# A nanobody against the helices of a Kordia recombinase

The starting design was a nanobody (VHH) of 122 residues, modelled against a largely helical surface of a recombinase from Kordia. The target sequence may represent a single domain of that protein.

Target sequence: MITKKQHEKLKSILGYHYANDVLKILKTRGITNRKGTAYGKSMIRNVYNGLNENKKIEAAIFDLCAQKLKEKEEETNRRNKMLGIESNTDTLNQNN

Starting design: EVQLVESGGGLVQPGGSLTLSCAASGFDFFIYSMAWYRQAPGKKRELVAGISSVGETIYMDSVKGRFTISRDNAKNSVYLQMNSLRAEDTAVYYCAAATSFSDLLLGKIVYWGQGTLVTVSS

Predicted complex (target, then binder):
């Protein structure tokens, strides 16, 4: 179940407009409710707010959040490179 | 600054056991899927074990039943318990983070540790 502390962090990244993106991830993964249909947005919101436990929905929420954080980091790095500012992530990503 | 710091590597005899630890900092650990990779001399880096943000695990076939991956979100740490070690397990072991479990399986890694050496020899 998503804790209050986890929810505060998720909200700072995803805000209030996450449900459609979570539903897209669930659809791509073939994840349905017990009736074999898509979850409703209220279920997504209840899990996000820590009012209900569903590990498959929680994983989709966390993956969406990680995707948004990666996209933000990549945009910042691209913008800094165009402006001549050294990126703080270049050395961490240089393996292999 | 993101850091993944591995520890627990060393020299061990065949049949022995070792526990690797990876301490994470500088990112929201509980969101990410985590993995251990290894690279033996002259070989490609390969996935050893992975664990999702919600505790789902996967193992390469050669380590199933011998290795156990775990995570502790309160300590921002991921572990690899290695039992019944063999000479072929000798490698540098790397802690890795991915934005999803599927990215982890595809080798799409966003953060890497510097690695810890495990040597299995008599």
């Amino acid at each position: 179940m998503i804790t209050k502390k986890q929810h505060e962090k998720l909200k700072s990244i995803l805000g209030y407009h996450y449900a459609n993106d979570v539903l897209k991830i669930l659809k791509t993964r073939g994840i349905t409710n017990r009736k074999g249909t898509a979850y409703g947005k209220s279920m997504i919101r209840n899990v996000y707010n820590g009012l209900n436990e569903n590990k498959k929905i929680e994983a989709a929420i966390f993956d969406l959040c990680a995707q948004k954080l990666k996209e933000k980091e990549e945009e910042t790095n691209r913008r800094n490179k165009m402006l001549g500012i050294e990126s703080n992530t270049d050395t961490l990503n240089q393996n292999n | 600054e993101v850091q993944l710091v591995e520890s627990g590597g060393g020299l061990v005899q065949p049949g022995g056991s070792l526990t690797l630890s990876c301490a994470a900092s500088g990112f929201d650990f509980f969101i990410y899927s985590m993995a251990w990779y290894r690279q033996a001399p002259g070989k490609k880096r390969e996935l050893v074990a992975g664990i999702s943000s919600v505790g789902e695990t996967i193992y390469m076939d050669s380590v199933k039943g011998r290795f156990t991956i775990s995570r502790d979100n309160a300590k921002n740490s991921v572990y690899l318990q290695m039992n019944s070690l063999r000479a072929e397990d000798t490698a540098v072991y790397y802690c890795a983070a991915a934005t999803s479990f599927s990215d982890l399986l595809l080798g799409k890694i966003v953060y890497w540790g510097q690695g810890t050496l495990v040597t299995v020899s008599s």

Every structure and binding outcome described here came from computation, with no experimental measurement behind it. Residues are numbered sequentially along each chain, without an antibody numbering scheme.

All three binding loops met the target. In CDR1, D28 formed a salt bridge with target K9, while F30, I31 and Y32 covered a patch that included target F62 and A66. In CDR2, S53 and V54 also lay against target F62. In CDR3, T99, S100, V110 and Y111 followed the target helix from D63 to E73. Each trial made one change to the running best, which was at first the starting design.

## CDR1 at target F62, C65 and A66

Trial 1 changed I to W at position 31, where the isoleucine had rested on target F62, C65 and A66. The variant was predicted to bind far more weakly, and the starting design was kept. No reliable bound arrangement emerged. Tryptophan is hydrophobic like isoleucine, but its rigid double ring probably needed more room than the site offered.

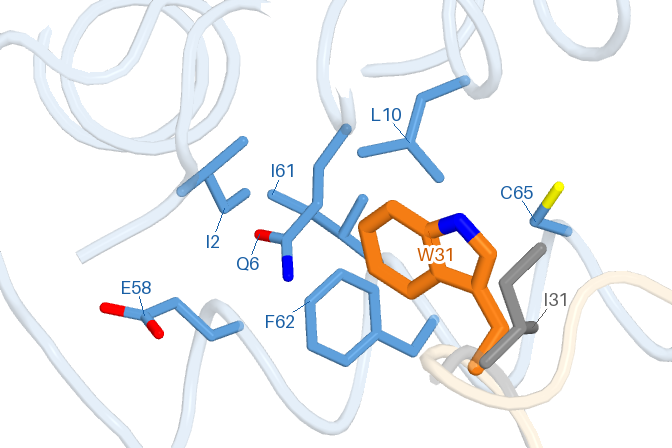
I to W at position 31, laid onto the earlier design's pose near target L10, F62 and C65, with the old side chain gray, the new one orange and target residues blue. Here and below, any dashes link polar atoms that lie close in one sampled model; the discussion ignores those that don't recur across predictions.

Trial 2 changed I to V at position 31, replacing the same isoleucine against target F62, C65 and A66. The modelled interface improved greatly, and this variant became the running best. Valine kept those partners, and contacts appeared elsewhere: binder D28 reached target L69, binder T99 reached target Q67, and binder Y111 settled against target E73. A side chain shorter by one carbon may have let the whole nanobody sit closer to the helix.

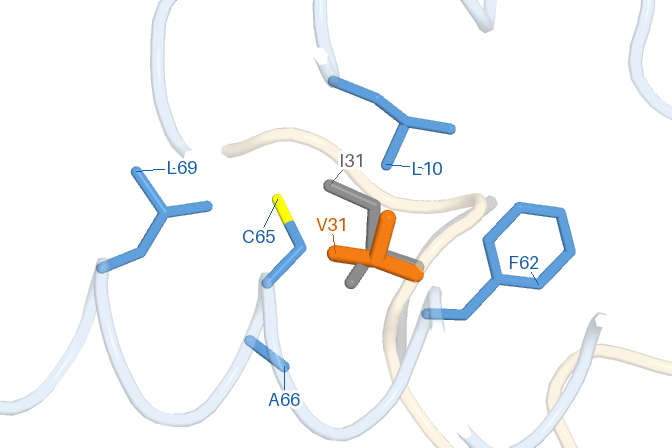
I to V at position 31, with target F62, C65, A66 and L69.

## The flanks at target K70 and K9

Trial 3 changed T to L at position 99 in CDR3, where the threonine had touched target A66, Q67 and K70. Predicted binding was about the same, so threonine stayed. Leucine met target A66 and K70 but no longer Q67, while binder V54 picked up a contact with target K55. A larger, more hydrophobic side chain apparently offered no net advantage here.

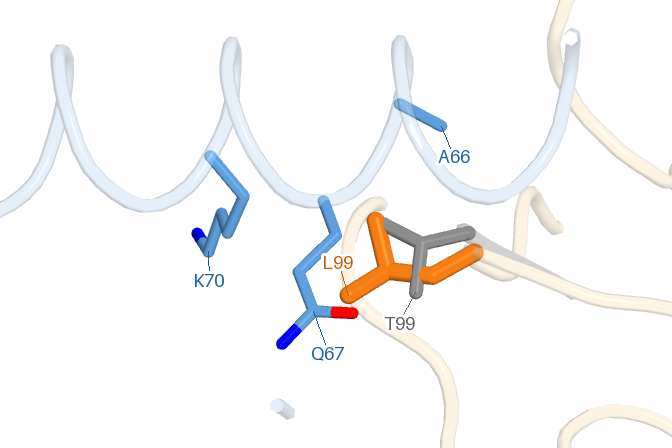
T to L at position 99, with target A66, Q67 and K70.

Trial 4 changed D to E at position 28. The aspartate had lain against target K9 and L69, pairing its charge with the lysine. The modelled interface was essentially unchanged, and D28 was retained. Glutamate made the same contacts, salt bridge included, which suggests that the flexible lysine could accommodate an acid of either length.

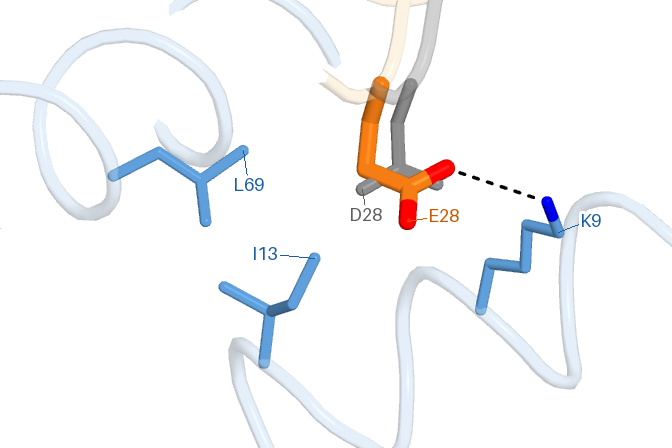
D to E at position 28, with target K9, I13 and L69.

## CDR1 near target L10 and F62

Trial 5 changed V to Y at position 31, where the valine had been seated on target F62, C65 and A66. The result was expected to be a much weaker binder and was set aside. It could not be placed on the target with confidence. Taken with the other residues tried here, tyrosine pointed to a limit on size: valine suited the space, isoleucine less so, and the aromatic rings probably overfilled it.

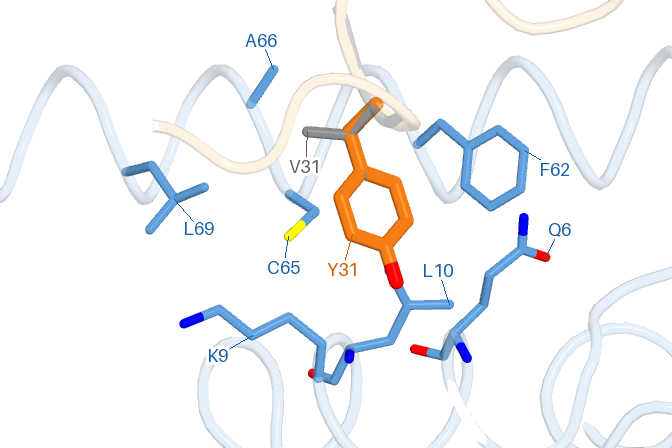
V to Y at position 31, laid onto the earlier design's pose near target L10, F62, C65 and A66.

Trial 6 changed F to I at position 30. In the running best, the phenylalanine touched target Q6, K9, L10 and F62. The modelled interface deteriorated sharply, so F30 remained. The variant had no dependable pose, but a compact, branched side chain plausibly could not span this patch as the flat ring had done.

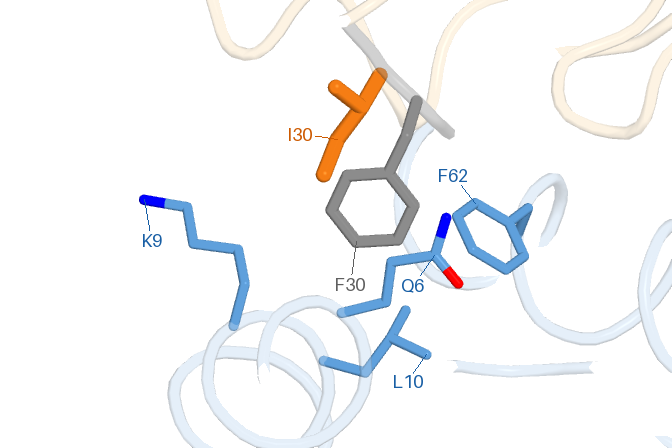
F to I at position 30, with target Q6, K9, L10 and F62.

## CDR3 at target E73

Trial 7 changed Y to K at position 111, where the tyrosine had leaned on target E73 and formed a hydrogen bond with it. This variant was predicted to bind more weakly and was not carried forward. Lysine formed a salt bridge with target E73 and touched target L92. An exposed charge pair must compete with water, and this one may not have repaid the loss of the ring's contact and the cost of restraining a flexible side chain.

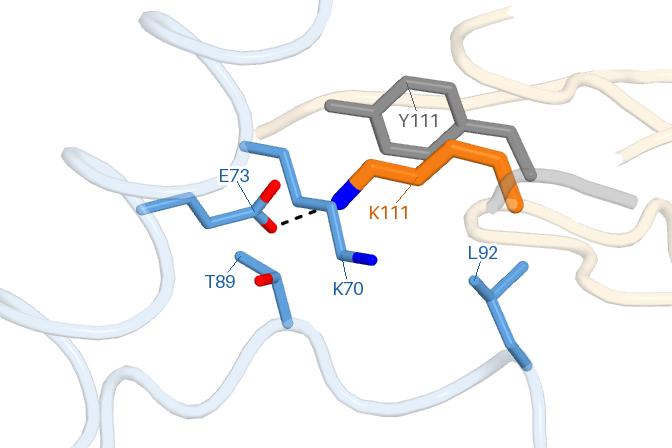
Y to K at position 111, with target K70, E73 and L92.

## The loops around target F62 and D63

Trial 8 changed V to N at position 54 in CDR2, where the valine had nestled against target E58, A59 and F62. Predicted binding fell steeply, and valine was kept. No trustworthy complex was obtained. Asparagine is not much larger than valine, so polarity was the likelier cause: its amide would find little to hydrogen bond with on the side chains of target A59 and F62.

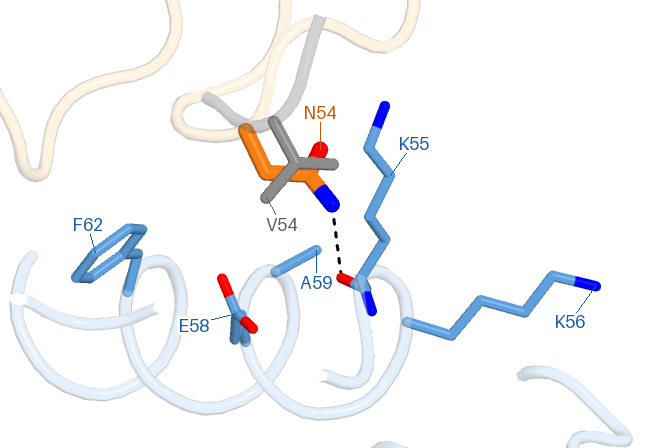
V to N at position 54, with target E58, A59 and F62.

Trial 9 changed S to L at position 53, whose serine had sat against target F62. The modelled interface deteriorated severely, leaving the running best as it was. The variant's placement was uncertain. Leucine often pairs well with an aromatic ring, but there may have been room here for little more than serine.

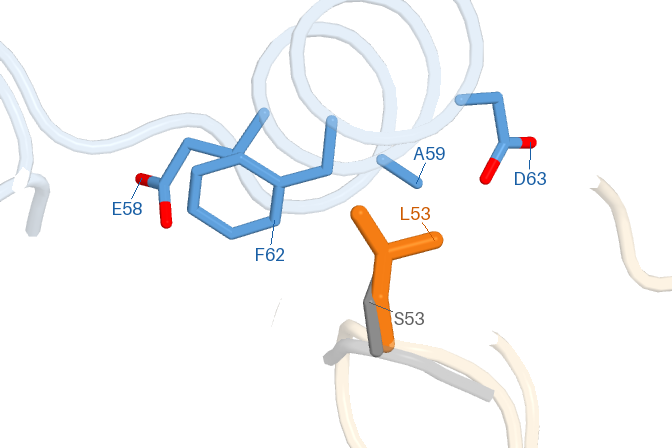
S to L at position 53, laid onto the earlier design's pose near target A59, F62 and D63.

Trial 10 changed S to R at position 100 in CDR3, where the serine had touched target D63. The variant was expected to be a far weaker binder, and serine stayed. Arginine contacted target D63 and Q67 but formed no salt bridge with the aspartate. These contacts alone did not explain the loss. The added bulk, or a positive charge brought near target R29, may have contributed.

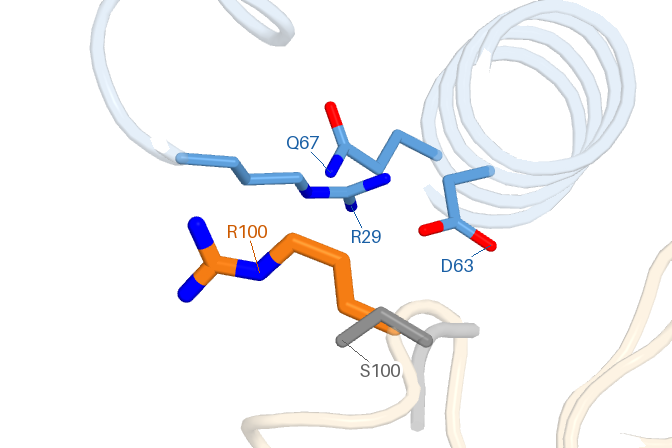
S to R at position 100, with target R29, D63 and Q67.

Trial 11 changed F to L at position 30, replacing the ring that lay across target Q6, K9, L10 and F62. Much weaker binding was predicted, and the change was dropped. Like isoleucine, leucine gave no convincing bound structure. Hydrophobicity alone thus seemed insufficient, and the breadth or aromatic character of phenylalanine probably mattered.

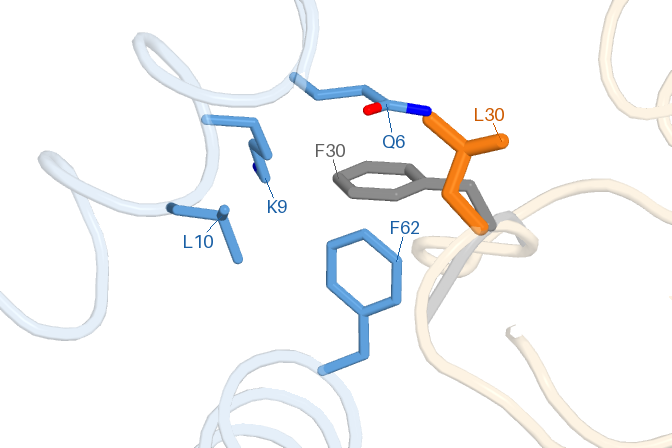
F to L at position 30, laid onto the earlier design's pose near target Q6, K9, L10 and F62.

Trial 12 changed S to N at position 100, again replacing the serine beside target D63. The modelled interface held about level, and the running best kept its serine. Asparagine likewise touched only target D63. The site appeared to accept a modest, neutral polar residue much more readily than the long, charged arginine.

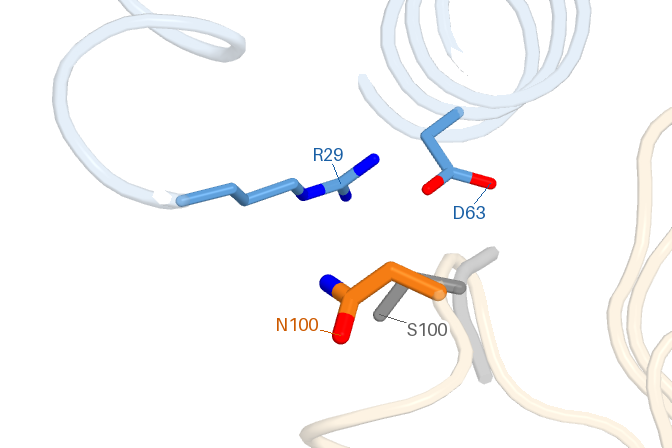
S to N at position 100, with target R29 and D63.

## CDR1 and CDR2 across target K9, F62 and A66

Trial 13 changed D to S at position 28, where the aspartate had touched target L69 and formed the salt bridge with target K9. The variant was predicted to bind far more weakly, so aspartate stayed. Its position on the target could not be established. Since glutamate had been tolerated, the likely cause was loss of the negative charge, although serine's shorter reach could also have counted.

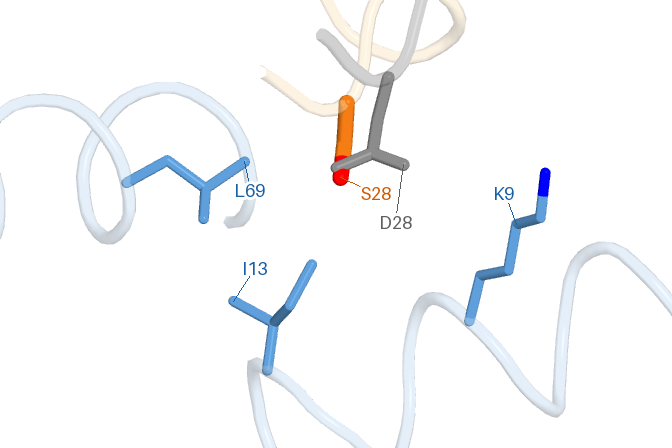
D to S at position 28, with target K9, I13 and L69.

Trial 14 changed S to D at position 53, the serine next to target F62. A much weaker binder was expected, and the running best stood. There was no reliable pose to inspect. Aspartate is somewhat larger than serine, and its charge would probably be costly to bury against a phenyl ring, particularly with the acidic target D63 nearby.

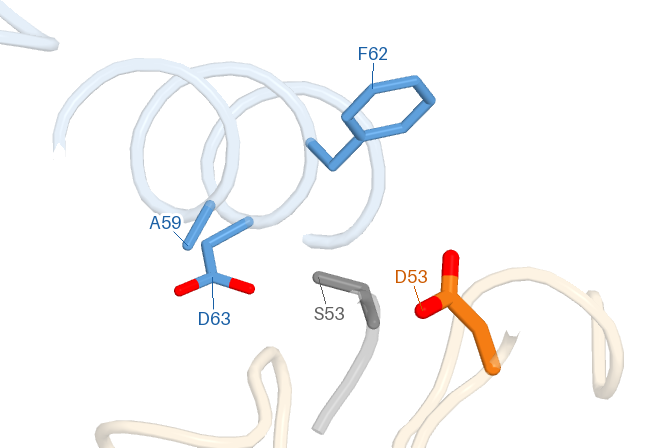
S to D at position 53, with target A59, F62 and D63.

Trial 15 changed S to I at position 53, at the same contact with target F62. The modelled interface deteriorated greatly, and serine was again retained. This variant also lacked a well-defined placement. Leucine, aspartate and isoleucine differ in chemistry but are all larger than serine, making crowding the simplest shared explanation.

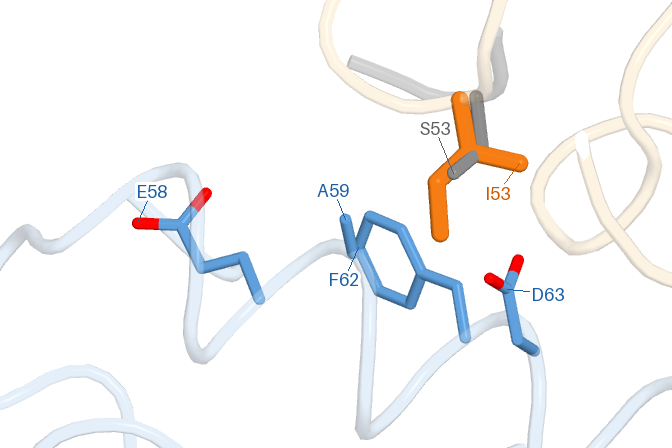
S to I at position 53, laid onto the earlier design's pose near target A59, F62 and D63.

Trial 16 changed Y to F at position 32, where the tyrosine had rested on target A66. The variant was predicted to bind more tightly and became the running best. Phenylalanine kept the same partner, so the contacts did not account for the gain. Removing the hydroxyl may have spared a polar group from poorly matched surroundings near target A66 and L69.

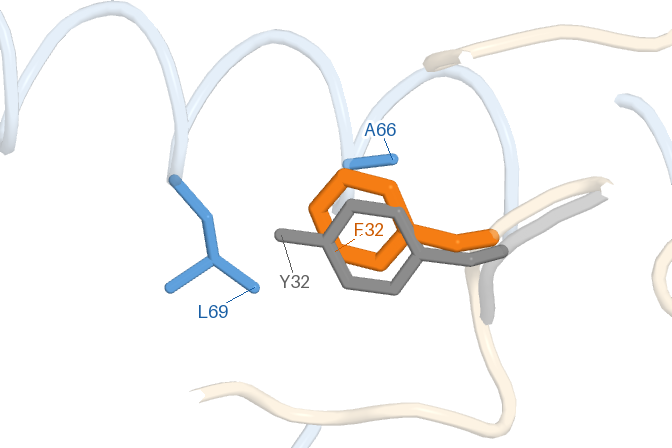
Y to F at position 32, with target A66 and L69.

## The interface as a whole

The overall best design came from trial 16 and carried two changes, I to V at position 31 and Y to F at position 32. Its complex was modelled with confidence, and it was predicted to bind far more tightly than the starting design.

Final design: EVQLVESGGGLVQPGGSLTLSCAASGFDFFVFSMAWYRQAPGKKRELVAGISSVGETIYMDSVKGRFTISRDNAKNSVYLQMNSLRAEDTAVYYCAAATSFSDLLLGKIVYWGQGTLVTVSS

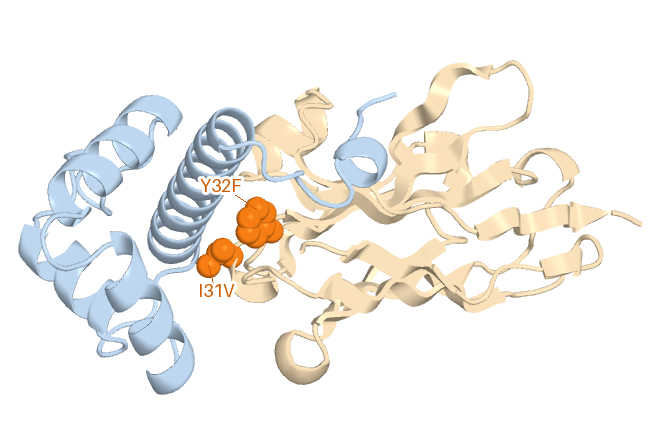
The whole final complex, with the target pale blue, the binder pale orange and the changed binder side chains V31 and F32 as orange spheres.

The predictions favored a close fit around target F62, supplied by binder positions 30, 31, 53 and 54. They called for an aromatic ring at 30, a small branched hydrophobe at 31, a side chain as small as serine at 53 and a nonpolar valine at 54. Around this centre, they favored an acid of either length at binder position 28 for target K9, phenylalanine over tyrosine at 32 against target A66, and tyrosine over lysine at 111 beside target E73. Binder position 99 accepted threonine or leucine, and position 100 accepted serine or asparagine.

The binder changes to avoid, by these predictions, were large rings at 31, added bulk at 53, aliphatic replacements at 30, a polar amide at 54, loss of the acid at 28 and arginine at 100. Placing new positive charges beside the target's acids did not help. Both predicted gains came from trimming a CDR1 side chain by a single non-hydrogen atom while keeping its contacts.